Nanobody designs against a DUF2442 protein

The target was a DUF2442 domain-containing protein from Thiotrichaceae: MNSAVNTPWVKPVKVVAHKNYHLDVVMEDEREFCLDLSGLINRRQIFWRLKNSHYFKQVNIDPLGGLCWPEGEDISPEKILHYVVT

Starting nanobody, numbered sequentially along its chain: QVQLVESGGGLVQAGGSLRLSCAVSGRNADAYPVGWFRQAPGKEREFVATIGHFLGRTLYADSVKGRFTISRDTAKNMVFLQMNSLKIEDTALYYCAVLRGYYSRPDEYYSAALYWGQGTQVTVSS

This is the structural model for those sequences.
């Protein structure tokens, strides 16, 4: 049983772009994860702008706790931890 | 995909010091927190210390706080465990592991490891 699965869902409070379409996040309960978005970006056409590293770096946290980019790309809050590196 | 190699174990007298090293290699090796664990004869493997991949925060098991220091050289993909004031009860096989994440409590690390090294023996004599 994964410890991240056993904890209540919490929101991110910090996100910074990392190499190779990864994001570093800090959650409000102080947990830290590295997220791998490479599969999502390669598989989903709607994320085509994220392939540009300058644009990828513009990730932010929306008021509901999702991840978002300036042109409307988003990752809903409840899916964030699905992308944690494995 | 990620490989870990521990080194630096050995025999040391109580009160002495050792420094363990963990070389982490492979794809996206820098994306993972790294932890040290240990297993003494007849006991379960236990968490010792961790260092996060992002903010570099550290966390220690209560039994080693103030005596052990974890550190990381990101450029070399190396993680170290400086063990001071060693006690006989520190005798164990020490493993490094890459972890799914950095967690705020020691008890969360027992299911966090993704890839393990083979271990390095530390023996503390009186």
């Amino acid at each position: 049983m994964n410890s991240a699965v056993n904890t209540p869902w919490v929101k991110p409070v910090k996100v910074v772009a990392h190499k190779n379409y990864h994001l570093d996040v800090v959650m409000e309960d102080e947990r830290e994860f590295c997220l791998d978005l490479s599969g999502l970006i390669n598989r989903r056409q709607i994320f085509w702008r994220l392939k540009n590293s300058h644009y990828f770096k513009q990730v932010n946290i929306d008021p509901l706790g999702g991840l978002c980019w300036p042109e409307g790309e988003d990752i809903s809050p409840e899916k964030i931890l699905h992308y944690v590196v494995t | 995909q990620v490989q870990l190699v521990e080194s630096g174990g050995g025999l040391v007298q109580a009160g002495g010091s050792l420094r363990l090293s963990c070389a982490v290699s492979g794809r996206n090796a820098d994306a993972y927190p790294v932890g040290w664990f240990r297993q003494a004869p007849g006991k379960e493997r236990e968490f010792v210390a961790t260092i996060g991949h992002f903010l570099g925060r550290t966390l220690y098991a209560d039994s080693v706080k103030g005596r052990f220091t974890i550190s990381r050289d990101t450029a070399k993909n190396m993680v170290f465990l400086q063990m001071n004031s060693l006690k006989i009860e520190d005798t164990a096989l020490y493993y490094c592991a890459v972890l799914r994440g950095y967690y705020s409590r020691p008890d969360e690390y027992y299911s966090a490891a993704l890839y393990w090294g083979q271990g390095t023996q530390v023996t503390v004599s009186s």

All structures and binding effects were computed, not measured, and may be mistaken.

The first design made S111L in the binder's CDR3, where serine grazed target Asn2. The result was a large predicted loss against the starting nanobody, which stayed the template for further swaps. No reliable bound structure emerged. So faint a contact did not explain the loss, though a bulky hydrophobic side chain may have disturbed the loop.

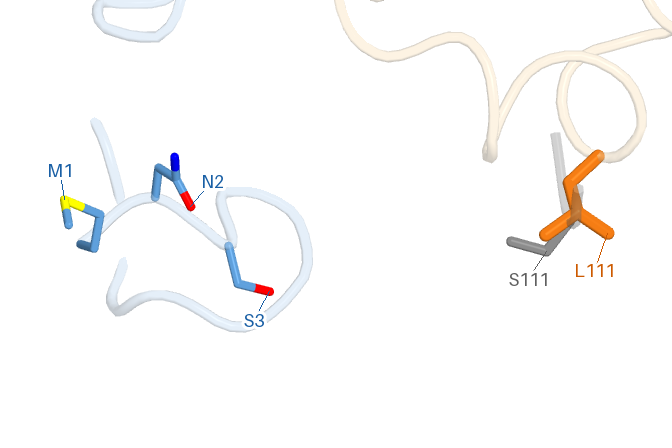
S111L near target Met1, Asn2 and Ser3, with the old side chain gray, the new one orange and target residues blue. The close-ups each come from a single predicted structure, whose polar contacts are dashed; a bond that most other predictions lack is treated as absent in the text.

Next came Y32R/E108R/S111T. Binder Tyr32 lay against target Val85 and hydrogen-bonded to the Thr86 backbone, while binder Glu108 and Ser111 brushed target Ser3 and Asn2, respectively. Predicted binding was greatly reduced, and the nanobody could not be placed with confidence. A charge beside the hydrophobic valine was one possible cause, but no swap was tested alone.

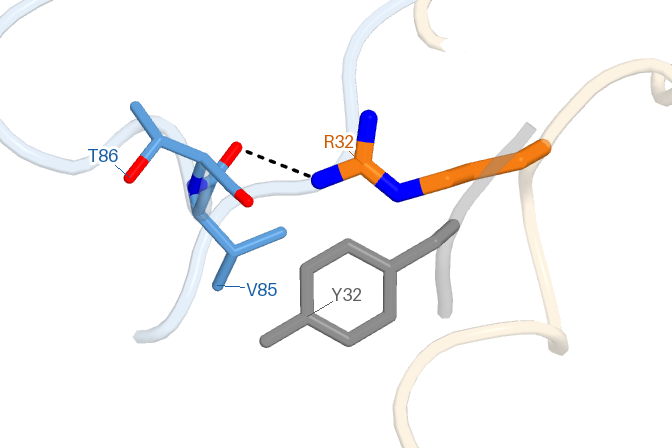
Y32R beside target Val85 and Thr86.

Y102L changed a CDR3 tyrosine that rested on target Glu32, a strand residue, and shared a backbone-to-backbone hydrogen bond with it. The modelled interface deteriorated sharply, leaving no dependable pose. Leucine offers the same backbone groups, so the tyrosine side chain probably mattered for packing or loop shape.

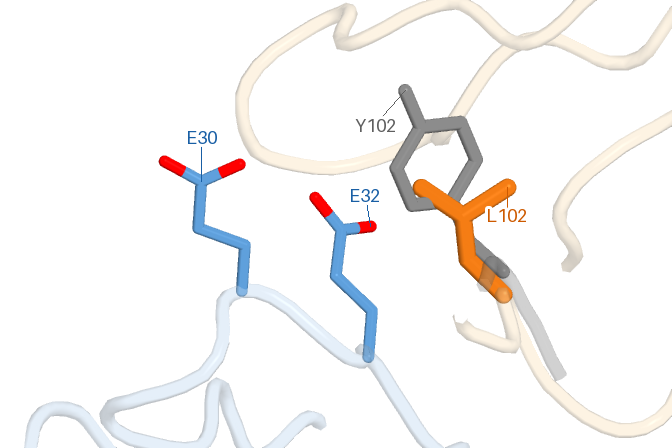
Y102L with target Glu30 and Glu32.

D30S/Y102F/S111Q replaced the same tyrosine, along with binder Asp30, which skimmed target His18 and Lys19, and binder Ser111, near target Asn2. Predicted binding was reduced. Binder Phe102 kept both the backbone bond and the packing with target Glu32, while the other new residues made no lasting contact. An aromatic ring seemed to preserve the pose better than leucine had, but the loss could not be assigned to any one swap.

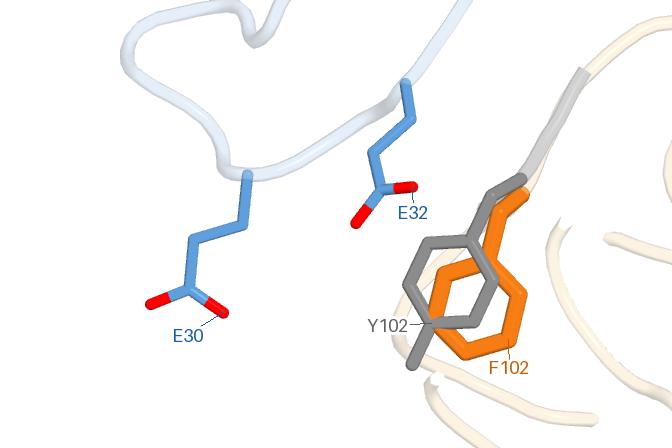
Y102F alongside target Glu30 and Glu32.

In L55A/Y103W/Y115W, the outgoing binder Leu55 touched target Val26 and Glu32, binder Tyr103 lay over target Arg31 and Phe33, and binder Tyr115 hydrogen-bonded to the target's Thr86 backbone. A large predicted loss followed, with no trustworthy complex. Alanine may have left a gap, or either tryptophan may have been too bulky.

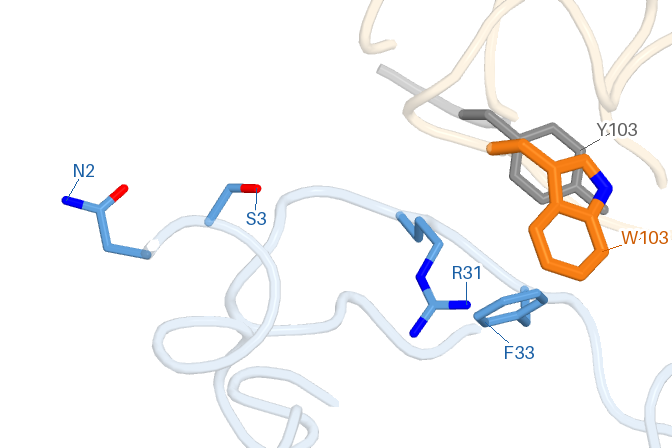
Y103W among target Asn2, Ser3, Arg31 and Phe33.

R57K/S111T/L114T altered a CDR2 arginine that formed salt bridges with target Glu30 and Glu32 and hydrogen-bonded to the Glu30 backbone. The serine sat near target Asn2 and the leucine against target Thr86. The modelled interface deteriorated greatly. Binder Lys57 kept only the bridge to target Glu30, and neither threonine held a contact. Binder Asn28 also let go of target Asn20, and binder Arg100 of target Val84. Lysine's compact amine probably could not span the acidic patch as arginine's broad guanidinium had, although the other swaps may have contributed.

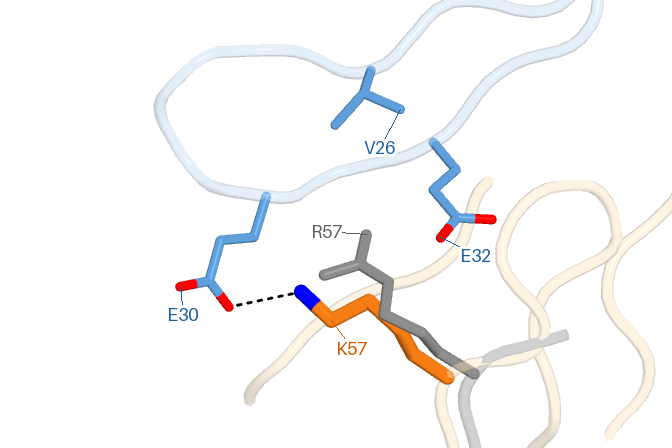
R57K facing target Val26, Glu30 and Glu32.

A31S/Y32F/Y110R changed binder Ala31, which touched target Cys34, binder Tyr32, which met target Val85 and Thr86, and binder Tyr110, which had no steady partner. Predicted binding was improved, and this design became the template. Binder Ser31 stayed on target Cys34, and binder Phe32 settled against target Val85 and Thr86 without the tyrosine's hydrogen bond. The binder also gave up the Tyr115 hydrogen bond and Leu114 packing at target Thr86, and its Asn28 bond to target Asn20. Nonpolar packing may have sufficed at the target's C-terminus, but the contacts did not reveal which swap helped.

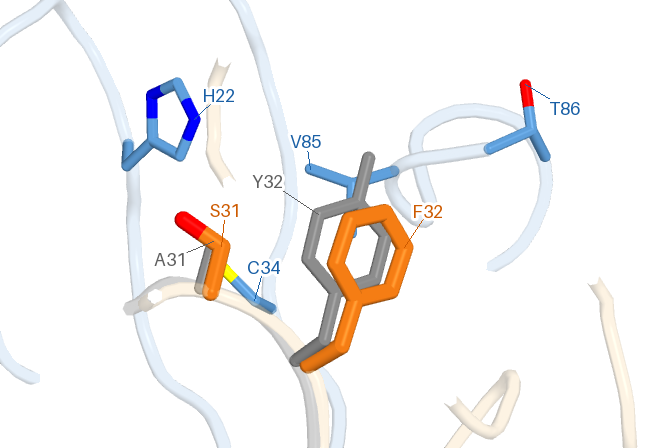
A31S/Y32F with target His22, Cys34, Val85 and Thr86.

R105S removed a CDR3 arginine that had no persistent contact with the target. Predicted binding was essentially unchanged, and the template was kept. Serine found no partner either, suggesting that neither length nor charge mattered much here.

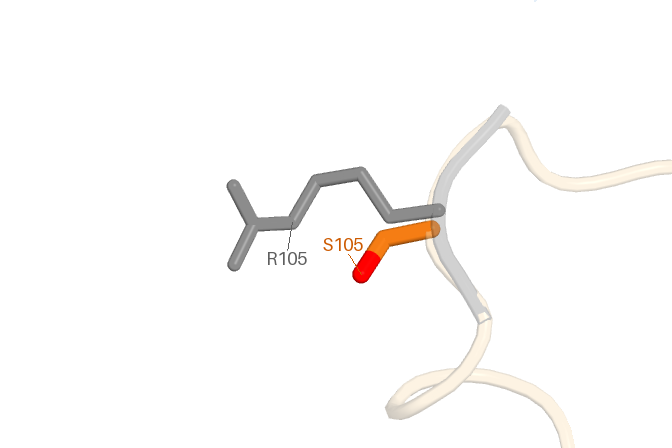
R105S, with no target residue close enough to draw.

S31A/F54Y/Y102L involved binder Ser31 at target Cys34, binder Tyr102 at target Glu32, and binder Phe54, which lay across the target's strand residues Lys14, Val16, Asp24 and Val26. This gave a large predicted loss, and the pose shifted. Binder Tyr54 added hydrogen bonds to target His18, Asp24 and Glu32, and binder Leu102 retained the backbone bond. In CDR1, Ala31 moved to target His18, Phe32 left the target's C-terminus for its Cys34, and binder Asp30 lost a salt bridge to target Lys19. Extra hydrogen bonds thus did not ensure a gain. Y102L, already costly alone, was a likely contributor.

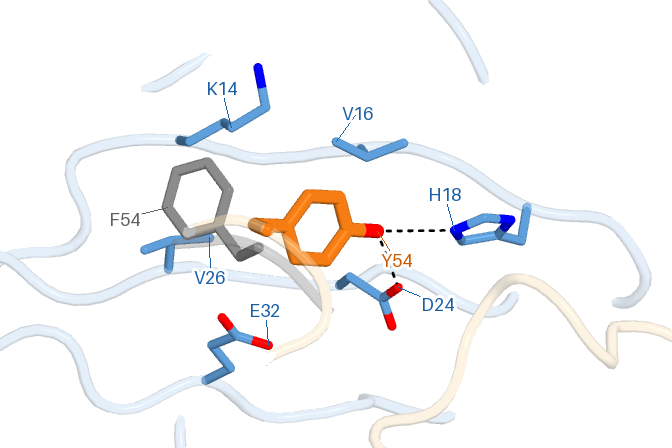
F54Y, with the old binder laid onto the new pose, near target Lys14, Val16, His18, Asp24, Val26 and Glu32.

S31A/V34M/Y102L again changed the residues touching target Cys34 and Glu32, together with binder Val34, which had no stable target contact. Predicted binding was sharply reduced, and the binding geometry was uncertain. Losing the binder's Tyr102 ring could have been enough, so the methionine's effect remained unknown.

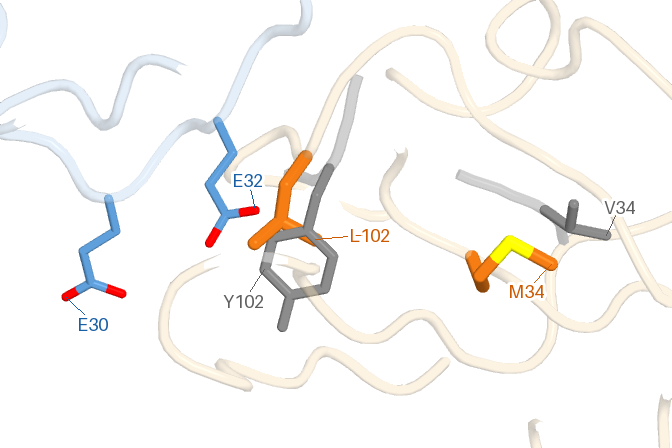
V34M/Y102L with target Glu30 and Glu32.

In F32Y/G101Y/L114E, the phenylalanine had rested on target Val85 and Thr86, which the leucine only brushed, and the glycine had grazed target Glu32 and Phe33. The modelled interface deteriorated markedly. Binder Tyr32 regained its bond to target Thr86, but binder Glu114 found no partner and binder Tyr115 lost its packing there. Binder Tyr101 lay on target Arg31 and Phe33, while binder Tyr103 came away from that phenylalanine. The new ring may have displaced its neighbor, though its effect was not isolated.

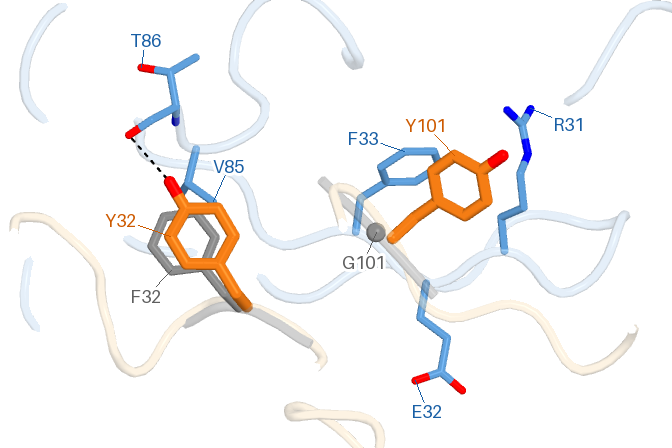
F32Y/G101Y among target Arg31, Glu32, Phe33, Val85 and Thr86.

S31A/R100K/Y102L replaced the binder residues lying against target Cys34, Val84 and Glu32, respectively. The predicted loss was large, and no convincing pose was found. Because Y102L had done the same alone, the design said little about lysine at binder position 100.

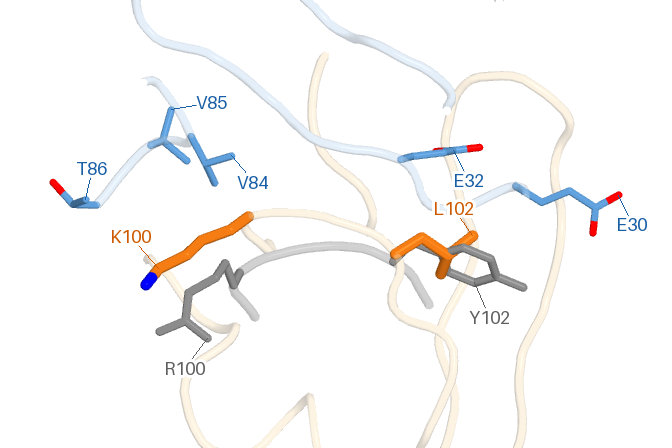
R100K/Y102L near target Glu30, Glu32, Val84, Val85 and Thr86.

L55H exchanged the CDR2 leucine that leaned on target Glu32 in this template. Predicted binding was greatly reduced, with no reliable placement of the nanobody. A flat, polar imidazole was probably a poor substitute for an aliphatic side chain against the glutamate's carbon stem.

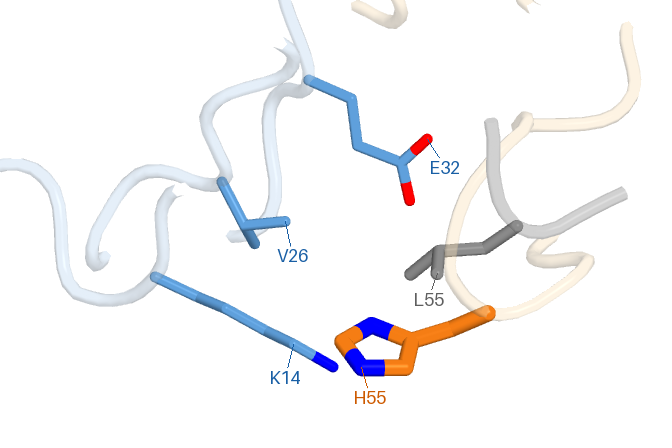
L55H beside target Lys14, Val26 and Glu32.

L55V put a shorter, beta-branched residue in place of the same leucine on target Glu32. The modelled interface deteriorated, though less than with histidine. Binder Val55 still touched that glutamate and added a hydrogen bond from its own backbone. However, binder Arg57 lost its salt bridge to target Glu30 and its packing against target Glu32, so leucine's shape may have helped position the arginine.

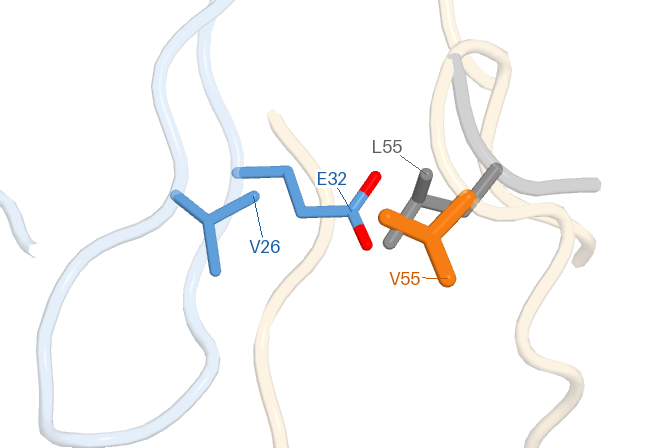
L55V next to target Val26 and Glu32.

S104P changed a CDR3 serine in marginal contact with target Asp29. There was a predicted gain, and the proline was carried into the template. Binder Pro104 fitted against target Glu30 and Arg31. Its ring likely supplied extra packing surface, and its restricted backbone may have steadied the binder's adjacent Tyr102 and Tyr103.

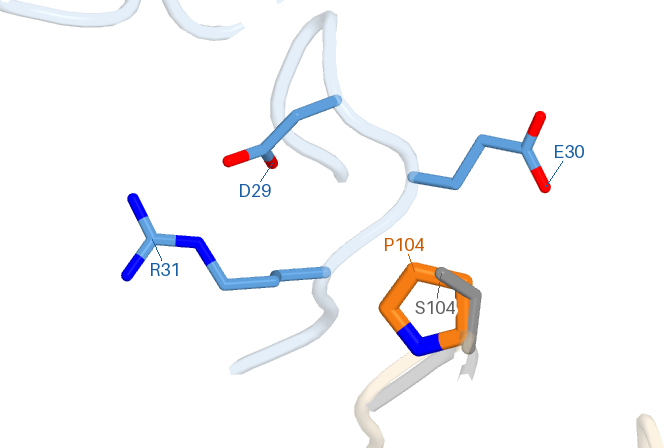
S104P with target Asp29, Glu30 and Arg31.

L55I/G101L/Y102R replaced the leucine on target Val26 and Glu32, the glycine skimming target Glu32 and Phe33, and the tyrosine paired with target Glu32. Predicted binding was much reduced, and the complex was too uncertain for contacts to be read. Altered branching, crowding at the glycine site and loss of the aromatic ring were all plausible causes.

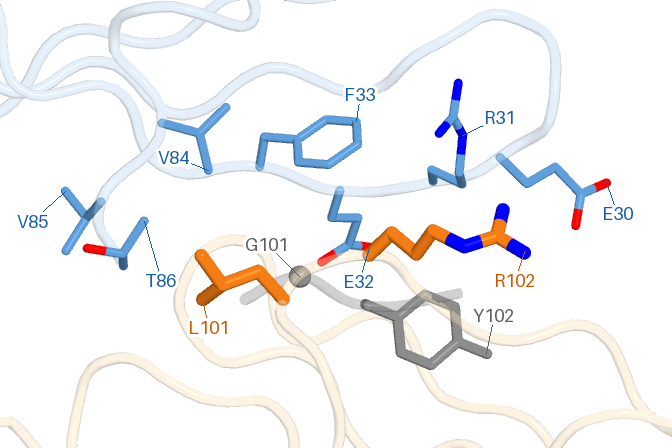
G101L/Y102R with target Glu30 to Phe33 and Val84 to Thr86.

L55F/P104S/Y115D changed the same leucine, the proline on target Glu30 and Arg31, and a tyrosine touching target Thr86. The modelled interface deteriorated severely, without a credible pose. Reverting the proline presumably surrendered its benefit, and the larger ring or the new negative charge may have added to the cost.

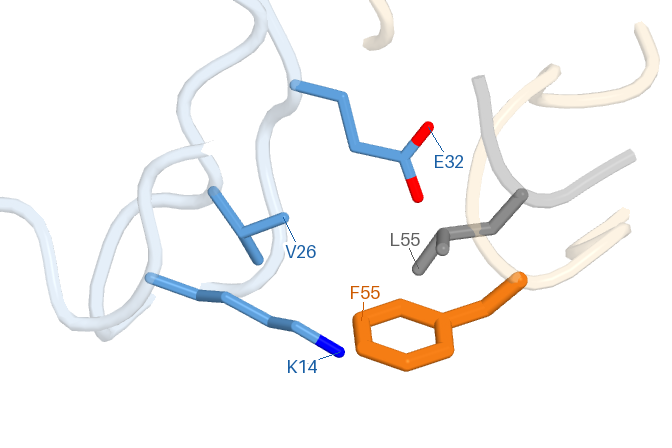
L55F near target Lys14, Val26 and Glu32.

L99F/R105S/D107E changed CDR3 residues that had no steady contact with the target. The modelled interface improved, making this design the template. None of the new side chains engaged the target, but binder Leu114 returned to target Thr86. An indirect effect on loop shape was possible, though the contacts gave no clear explanation. R105S had been neutral alone on an earlier template, which hinted at the other swaps or the combination.

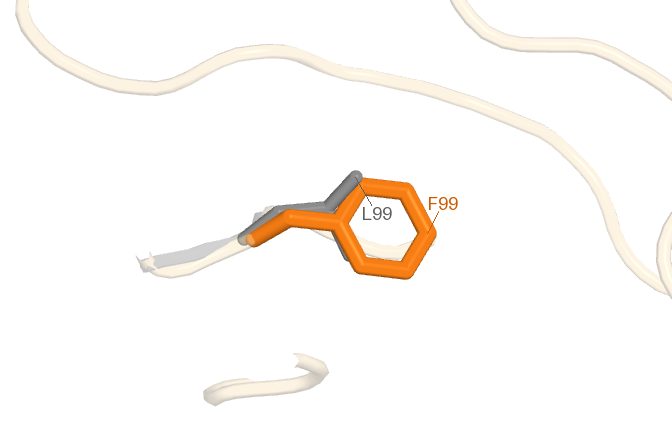
L99F, with no target residue within drawing distance.

G101N added a side chain where the binder's glycine lightly met target Glu32 and Phe33. A large predicted loss resulted. Binder Asn101 contacted target Phe33, but binder Tyr103 lost that residue, binder His53 left target Glu32, and binder Arg100 lost a hydrogen bond to the target's Leu81 backbone. As with tyrosine here, the added side chain appeared to crowd out existing contacts.

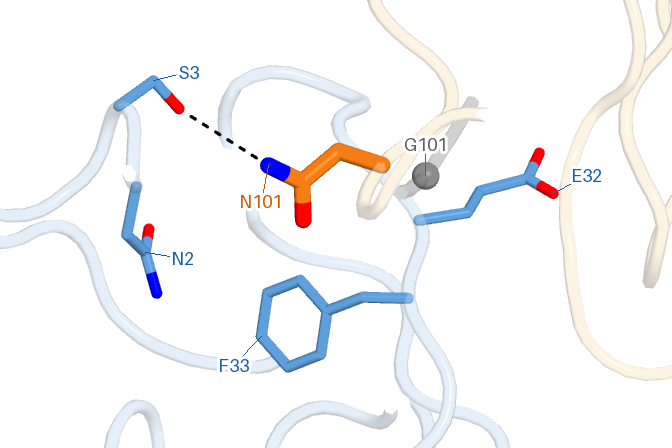
G101N among target Asn2, Ser3, Glu32 and Phe33.

The best design overall carried A31S/Y32F/L99F/S104P/R105S/D107E/Y110R. It showed a large predicted gain over the starting nanobody and had a confidently modelled interface.

Its sequence was: QVQLVESGGGLVQAGGSLRLSCAVSGRNADSFPVGWFRQAPGKEREFVATIGHFLGRTLYADSVKGRFTISRDTAKNMVFLQMNSLKIEDTALYYCAVFRGYYPSPEEYRSAALYWGQGTQVTVSS

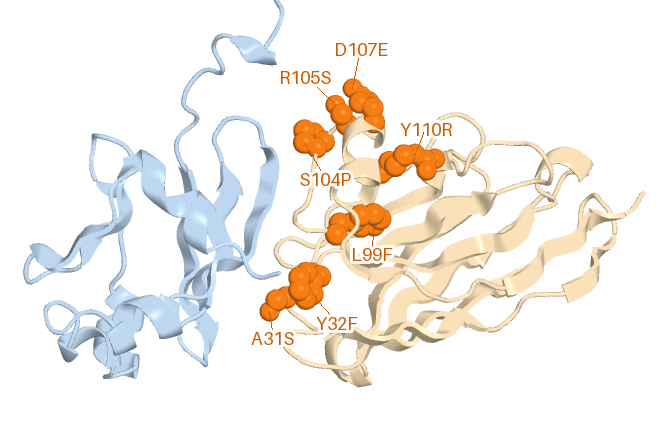
The final complex, with the target pale blue, the binder pale orange and side chains that differ from the start as orange spheres.

The predictions favored a binder that covered the target's strand from Glu30 to Cys34 and reached its C-terminus. In CDR3, that meant an aromatic Tyr102 paired with the backbone of target Glu32, Tyr103 over target Arg31 and Phe33, and Pro104 against target Glu30, with glycine at position 101 apparently leaving them room. In CDR2, the favored design kept His53 hydrogen-bonded to target Asp24, Phe54 across the patch around target Val16 and Val26, an aliphatic Leu55, and Arg57 bridging target Glu30 and Glu32. The binder's small Ser31 met target Cys34, its hydrophobic Phe32 and Leu114 covered the target's C-terminus, and its Arg100 reached target Leu81 and Val84.

The clearest swaps to avoid, each a predicted loss alone, were Y102L, G101N, L55H, L55V and S111L. The evidence against changing binder Phe54, Arg57, Arg100 or Tyr103 was weaker, since it came only from combined swaps. Overall, the predictions favored keeping the central contacts and adjusting the loops around them, while avoiding side chains that gained a contact at a neighbor's expense.